# Editing a minibinder against a Bacillota nucleotidyltransferase

Target, a predicted nucleotidyltransferase from Bacillota (possibly a single domain): MCRKSEFNIIIEQMKKIYEKAFGENLVRIFLYGSYARGDYNEFSDIDLAAIAKGDRITLQKILEEVWDEAADLGLEYDTIISPTVIPFDEFERYKEILPYYRNIEAEGVVISA

Starting binder, 82 residues: NRARREKYARLAEQLWDRPEARDRMQVLERVRERFSAQYAERAREAVAAGDEKEAERLRQKVVDVHERHEEKVYAAVDIFLQ

Predicted complex (target, then binder):
């Protein structure tokens, strides 16, 4: 109960954090892992992957700001948040080939608009 | 067990050679480092405040962070090297 309401707050804040960091380059945000599958427990990480336009190196630099904000948010709610970013062109090219991308596509829940 | 852990540790080294796997490993390492450091700091503060129950809770959180990291690395090995 208490954790469900906190989860919703975390998700809404993470959407804002990702939107601020990537702006119009943000294509999509996936929730994946145990929270997406529904087999999470009280110690599970919240796994998030943003799909964003840009090259890998630039996106990873921007992600550092997302990590900082996600860490503060996760510590506030005593929950580990694991945000990542994937280049849009690479995800579209390999989402049916690379096992990690395929897993995100298969089990992931889109949380962005 | 110890043999499985050693096998997975060796396999995890291969992940650093692949850009998409390296990205995932970097996230996992940063999460482990940040949260373990913060919970350890809070545990030290709880000890200084004499709050033994909170100190033990936070020390367990540090253990949980490391265990979760190990599980995530194993999952990455299984996903990327299958």
């Amino acid at each position: 109960m208490c954790r469900k309401s906190e989860f919703n707050i975390i998700i809404e804040q993470m959407k804002k954090i990702y939107e601020k960091a990537f702006g119009e380059n943000l294509v999509r945000i996936f929730l994946y892992g145990s929270y997406a599958r529904g087999d999470y427990n009280e110690f599970s990480d919240i796994d998030l992957a943003a799909i964003a336009k840009g090259d890998r190196i630039t996106l990873q630099k921007i992600l550092e700001e997302v990590w900082d904000e996600a860490a503060d948010l996760g510590l506030e709610y005593d929950t580990i948040i694991s945000p990542t970013v994937i280049p849009f062109d690479e995800f579209e090219r390999y989402k049916e080939i690379l096992p990690y991308y395929r897993n995100i596509e298969a089990e992931g829940v889109v949380i962005s608009a | 067990n110890r043999a499985r852990r050693e096998k997975y540790a060796r396999l995890a080294e291969q992940l650093w050679d692949r850009p998409e796997a390296r990205d995932r490993m970097q996230v996992l390492e940063r999460v482990r480092e940040r949260f373990s450091a913060q919970y350890a700091e809070r545990a030290r503060e709880a000890v200084a405040a004499g709050d033994e129950k909170e100190a033990e809770r936070l020390r367990q959180k540090v253990v949980d962070v490391h265990e979760r990291h190990e599980e995530k690395v194993y999952a990455a090995v299984d996903i990327f090297l299958q």

The target site combines nonpolar side chains (W67, A71, L75, I80, Y100), acidic ones (D45, D47, E64, D68, D78) and a polar patch at R56 and Q60. Binder helix 2 lies across the target's helices and strands, while binder helix 3 mainly meets its loops.

All structures and binding outcomes here come from computation, not experiment. Each trial edits the template, meaning the best design so far, and is compared with it.

## Trial 1

Binder E20 rests against target L98 and Y101, and binder F35 against target A71, G74, L75 and I80. In which direction does E20Y/F35I shift affinity?

Prediction: Neither direction; affinity is likely unchanged, and the template stays. Binder Y20 keeps the same partners, while the smaller I35 reaches only target A71 and I80. The edits may both be neutral or may offset each other.

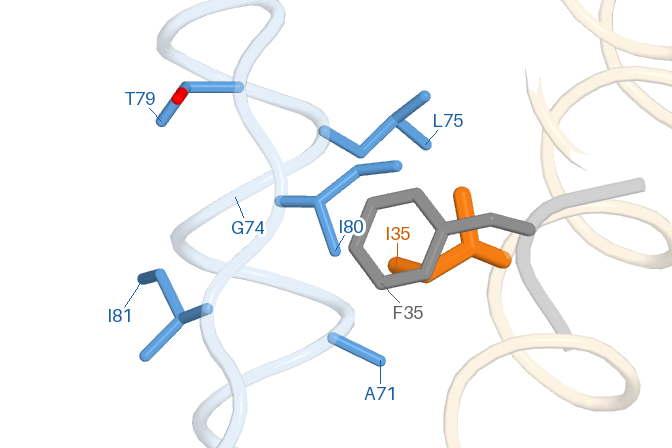
F35I beside target A71, G74, L75 and I80, with the old side chain gray, the new one orange and target residues blue. The close-ups each come from a single predicted structure, whose polar contacts are dashed; some don't hold up in repeat predictions, and the text doesn't count them.

## Trial 2

Binder D23 forms a salt bridge with target R56 and touches target Q60. Would the binder bind better or worse after D23S?

Prediction: Worse, apparently, so D23 stays. Serine hydrogen-bonds to both partners, but the salt bridge goes, as do binder E20's contacts with target L98 and Y101. Serine may be too small for this position.

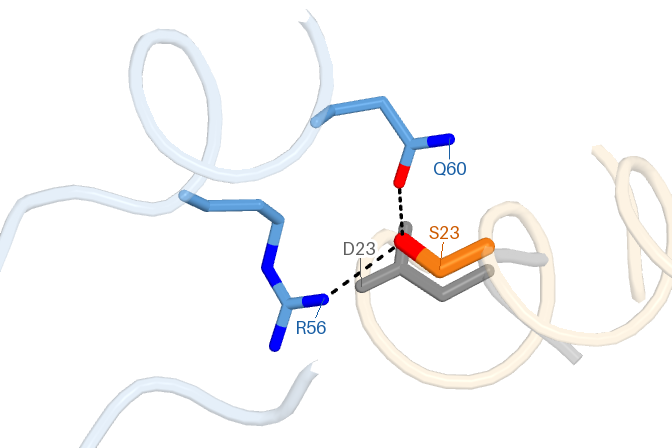
D23S with target R56 and Q60.

## Trial 3

Binder D64, on helix 3, lies against target loop residue F43. True or false: D64L would cost the binder some of its binding.

Prediction: False; binding should be retained, though the template is not replaced. Leucine also meets target F43, suggesting that this contact needs no charge.

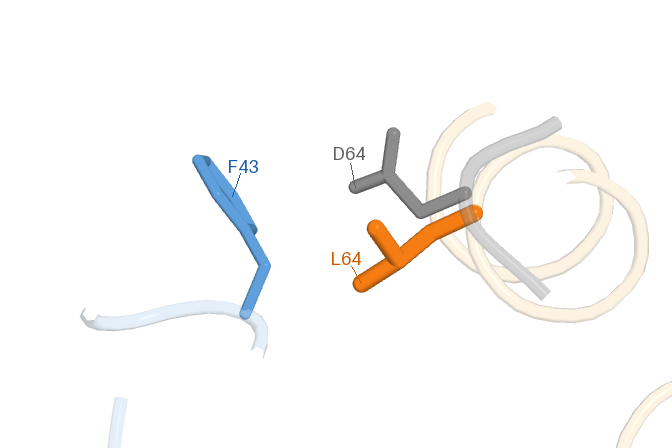
D64L next to target F43.

## Trial 4

Binder R30, on helix 2, leans on target W67 and forms a salt bridge with target E64. Is R30H an upgrade?

Prediction: Yes, a computed upgrade, and it enters the template. Histidine keeps the contact with target W67 and gives up the salt bridge. A compact ring may suit the tryptophan better than a flexible arginine does, although the contacts alone do not explain the gain.

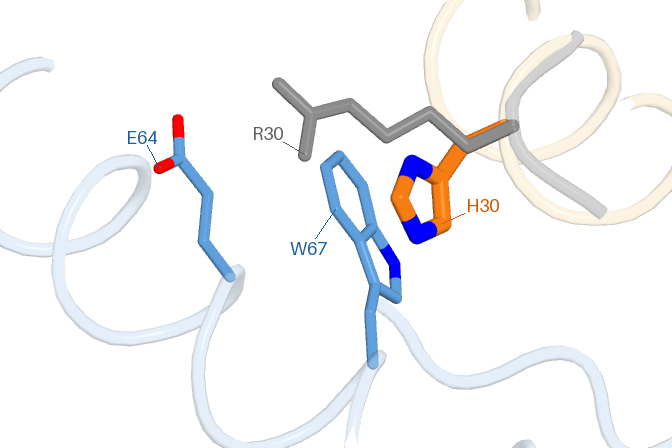
R30H with target E64 and W67.

## Trial 5

Binder D23 now pairs with target R56 and hydrogen-bonds to target Q60. Which way does D23Q move affinity?

Prediction: Upward; affinity likely rises, and the edit is carried forward. Glutamine leaves target R56 but keeps the bond to Q60, reaches target L63, T84 and V85, and hydrogen-bonds to the V85 backbone. Its extra length plausibly lets it link the target's helix and strand in this template.

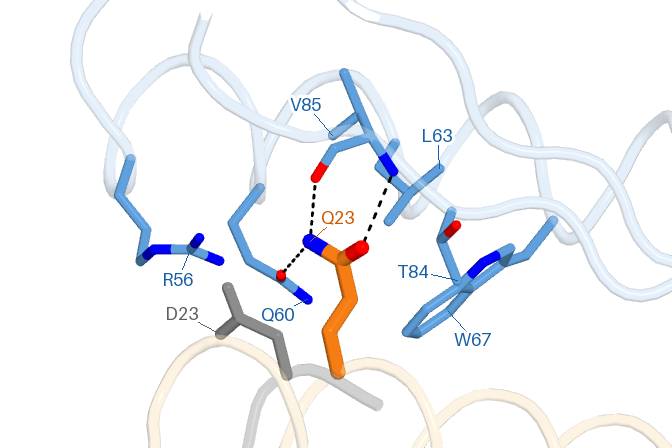
D23Q among target R56, Q60, L63, T84 and V85.

## Trial 6

Binder E20 touches target L98 and Y101, while binder F35 sits against target G74, L75, T79 and I80. Is binding better or worse after E20A/F35Y?

Prediction: Better, as modelled, and both edits join the template. Binder A20 retains only target Y101. Binder Y35 nestles among target A71, G74, L75 and I80 and hydrogen-bonds to the backbone of target I81. Adding a polar anchor to the ring may help, but neither edit can be credited alone.

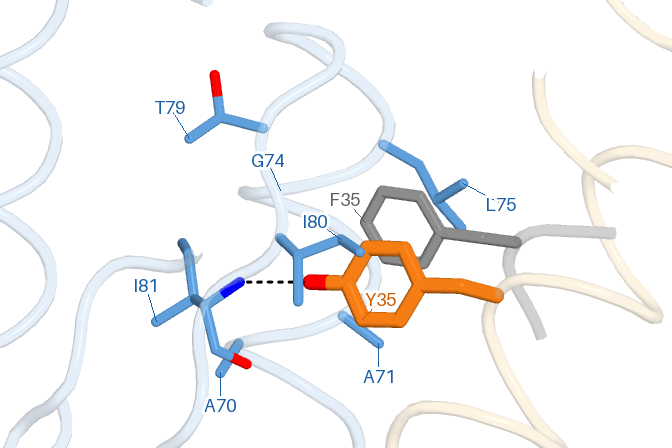
F35Y among target A71, G74, L75, I80 and I81.

## Trial 7

Binder Q38, on helix 2, contacts target L75. True or false: Q38F would weaken binding.

Prediction: True, some binding is expected to be lost, so Q38 stays. Phenylalanine finds no partner beyond target L75, while binder R24 loses target Y100 and binder V31 loses target S82. The rigid ring may disturb how the helix sits.

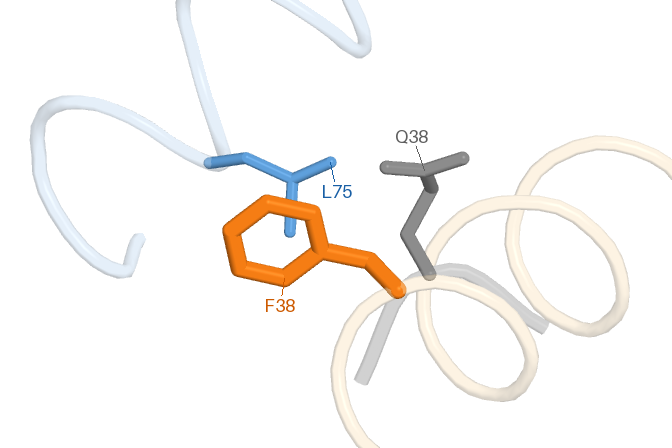
Q38F beside target L75.

## Trial 8

Binder Q38 still rests on target L75. Is Q38M an upgrade?

Prediction: No, more of a sidegrade, and the template holds. Methionine touches target A71 as well as L75, but binder Y35 loses its contact with that leucine. A flexible chain seems easier to accommodate here than a ring.

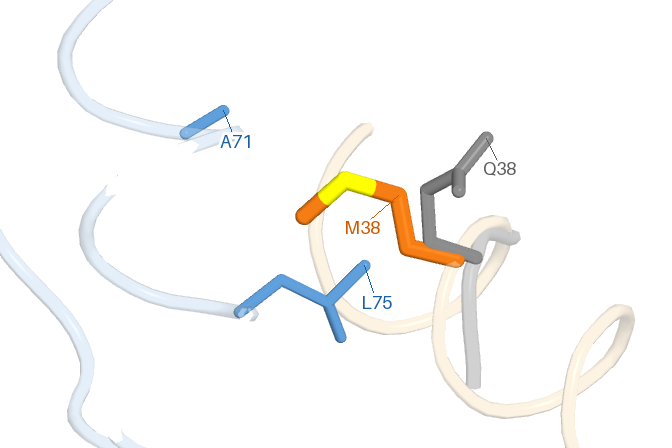
Q38M with target A71 and L75.

## Trial 9

In the current template, binder Q23 hydrogen-bonds to target Q60 and T84. Predict the direction in which the reversal Q23D shifts affinity.

Prediction: Neither; affinity likely stays level, and Q23 remains. Aspartate trades those bonds for the salt bridge with target R56. Glutamine's earlier advantage may depend on its surroundings, since its bond to the target V85 backbone is absent after E20A/F35Y.

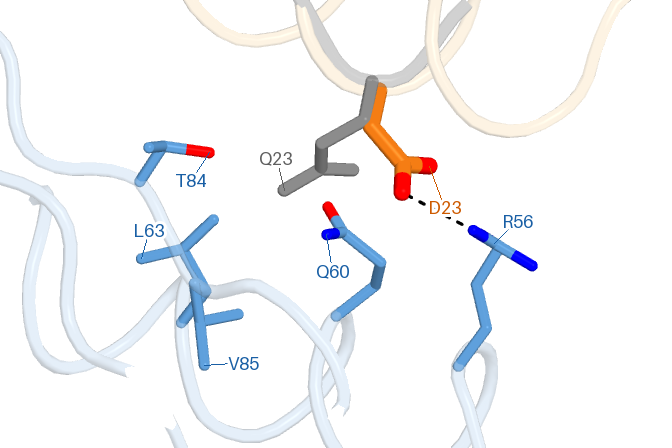
Q23D near target R56, Q60 and T84.

## Trial 10

Binder R68, on helix 3, makes a salt bridge with target loop residue D45. Would the binder hold on better or worse after R68L?

Prediction: Neither, it should be similar, and the template keeps R68. Leucine lies against target D45 and I80, so nonpolar contact may make up for the lost charge pair.

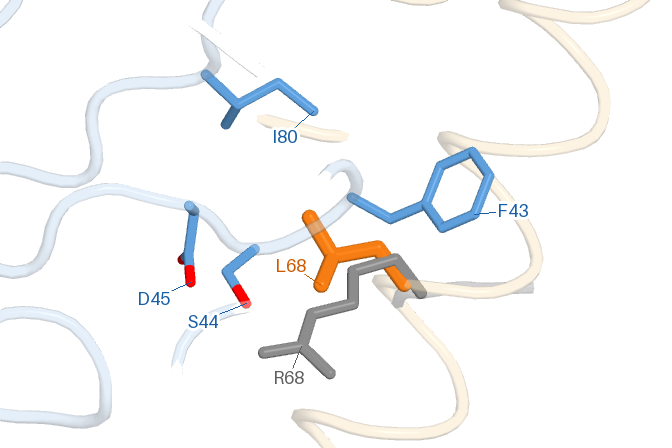
R68L near target F43, D45 and I80.

## Trial 11

Binder Q23 links target Q60 and T84 through hydrogen bonds. True or false: Q23N would sacrifice some binding.

Prediction: False; modelled binding is about the same, and the template is unchanged. The shorter amide hydrogen-bonds to target R56 and Q60, apparently a fair exchange of polar partners.

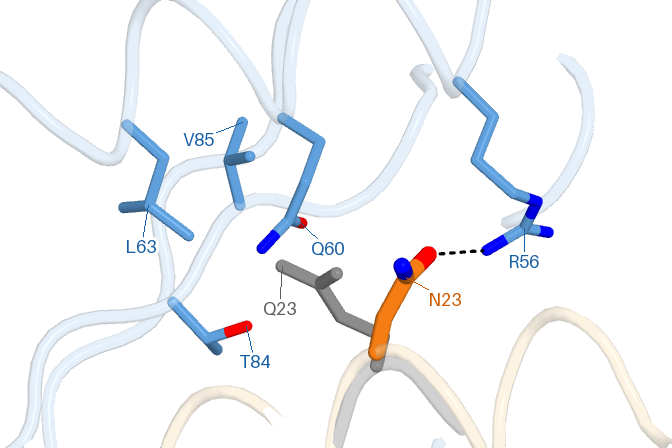
Q23N with target R56, Q60 and T84.

## Trial 12

Binder Q23 again starts out bonded to target Q60 and T84. Is Q23R an upgrade?

Prediction: No, a large computed downgrade, and it is dropped. The binder adopts a different pose, with R23 touching target A71 and forming salt bridges with target D68 and D72. A long, positive side chain probably fits poorly near target R56, and the new charge pairs do not appear to compensate.

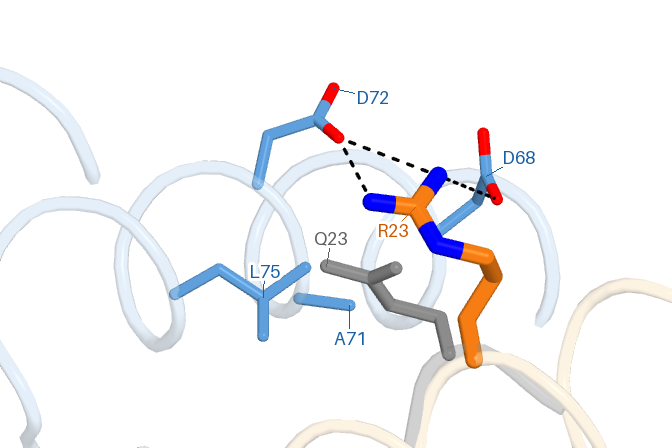
Q23R near target D68, A71 and D72, with the old binder laid onto the new pose.

## Trial 13

Binder R34 forms salt bridges with target D68 and D72 and touches target A71, while binder K61 only grazes target D78. In which direction does R34W/K61M shift affinity?

Prediction: Downward; affinity likely drops, and neither edit is kept. Binder W34 lies on target A71 and L75, and binder M61 meets target D78. Position 34's salt bridges vanish, as does the one from binder R68 to target D45. Lost charge pairing is a plausible cause, though the edits cannot be separated.

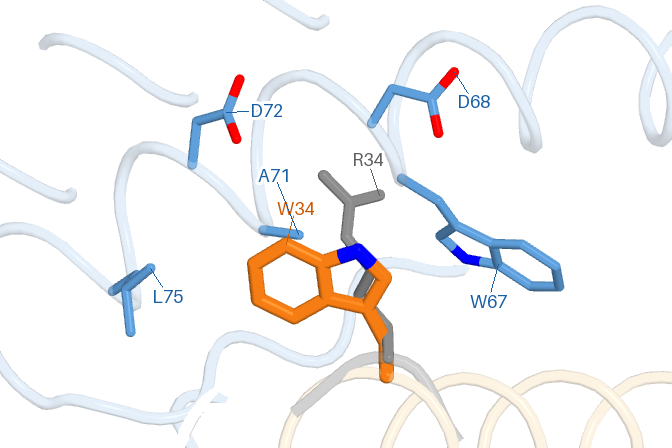
R34W with target D68, A71, D72 and L75.

## Trial 14

Binder R42 rests against target L75, and binder K61 brushes target D78. Would binding be better or worse after R42M/K61N?

Prediction: Worse, it appears, so the template stands. Binder N61 hydrogen-bonds to target D78, but binder M42 has no lasting contact, and the pose shifts. Either edit could be responsible, as each removes a positive charge near an acidic surface.

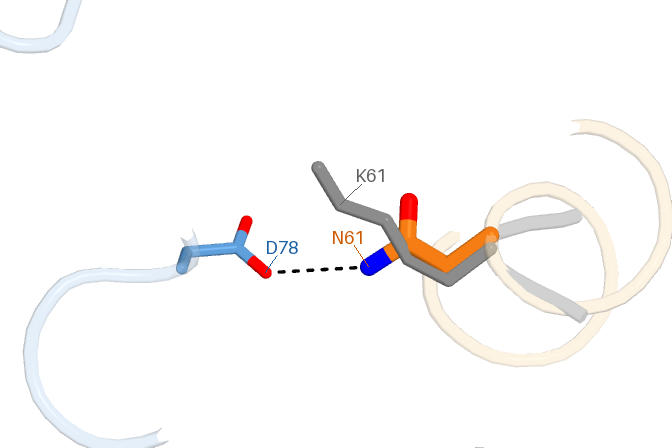
K61N beside target D78.

## Trial 15

On helix 3, binder K72 makes salt bridges with target D45 and D47, and binder F80 sits against target Y100. True or false: K72H/F80L would cost binding.

Prediction: True, the expected loss is large, and the pair is set aside. Binder H72 touches target D45 without a salt bridge, binder R68 loses its own bridge there, and binder L80 merely skims target P99. Histidine is shorter than lysine and mostly neutral, while leucine lacks an aromatic face; either change may contribute.

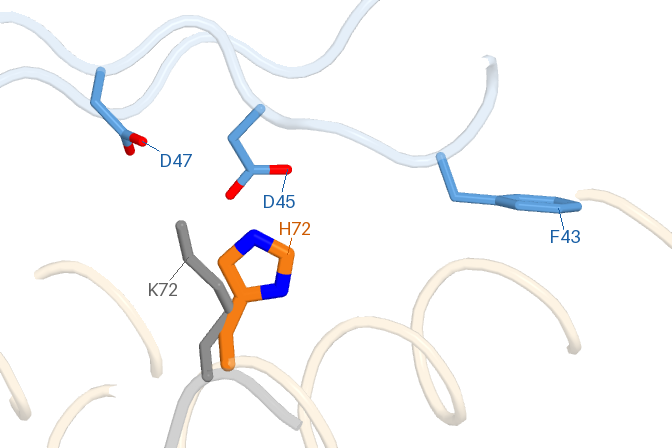
K72H with target F43, D45 and D47.

## Trial 16

Binder H30 contacts target W67, and binder R42 contacts target L75. Is H30I/R42V an upgrade?

Prediction: No, a steep modelled downgrade, and the template is kept. Both new residues retain those partners, but binder V27 loses target S82 and binder V31 loses target I80. Beta-branched side chains may unsettle helix 2, though the contacts do not fully explain so large a drop.

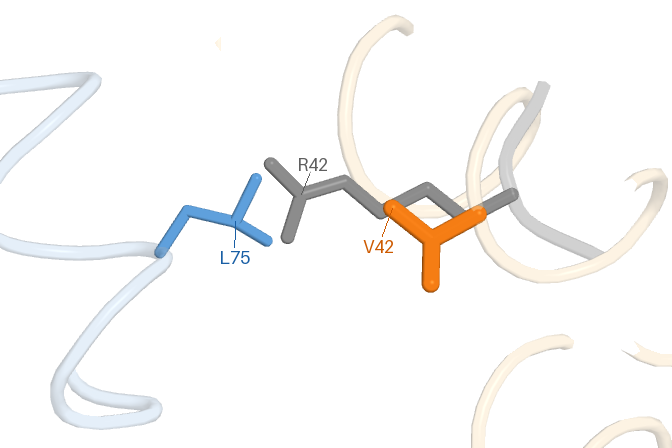
R42V next to target L75.

## The overall best design

The template from trial 6 carries E20A/D23Q/R30H/F35Y. It has a confidently modelled interface and is predicted to bind far better than the start.

Final sequence: NRARREKYARLAEQLWDRPAARQRMQVLEHVRERYSAQYAERAREAVAAGDEKEAERLRQKVVDVHERHEEKVYAAVDIFLQ

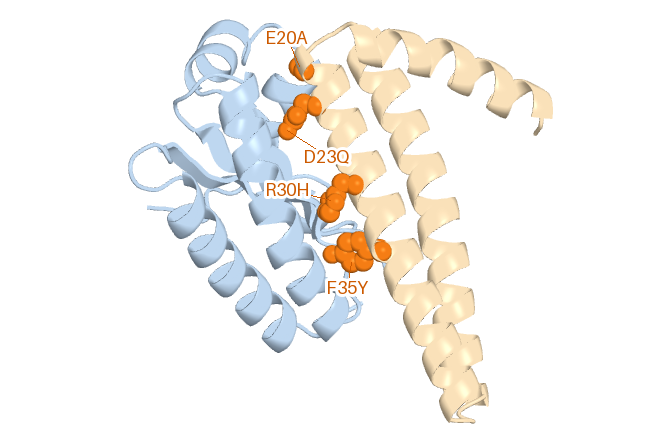
The final complex, with the target pale blue, the binder pale orange and side chains that differ from the start as orange spheres.

## What this target wants

On binder helix 2, the predictions favor histidine at 30 against target W67, and tyrosine at 35, tested together with alanine at 20, reaching the target I81 backbone. Binder V27 and V31, never edited, supply nonpolar contact in between. Binder position 23 suits a medium-sized polar residue, with glutamine, asparagine and aspartate comparable in the final template. Position 38 suits a flexible chain such as glutamine or methionine.

The predictions also favor keeping binder R34 and K72 opposite the target's aspartates, along with binder R42, K61 and the aromatic F80, although this evidence comes from paired edits. Binder positions 64 and 68 accept leucine without benefit. The predictions argue against serine or arginine at 23, phenylalanine at 38, the H30I/R42V combination, and trading away the salt bridges at 34 and 72.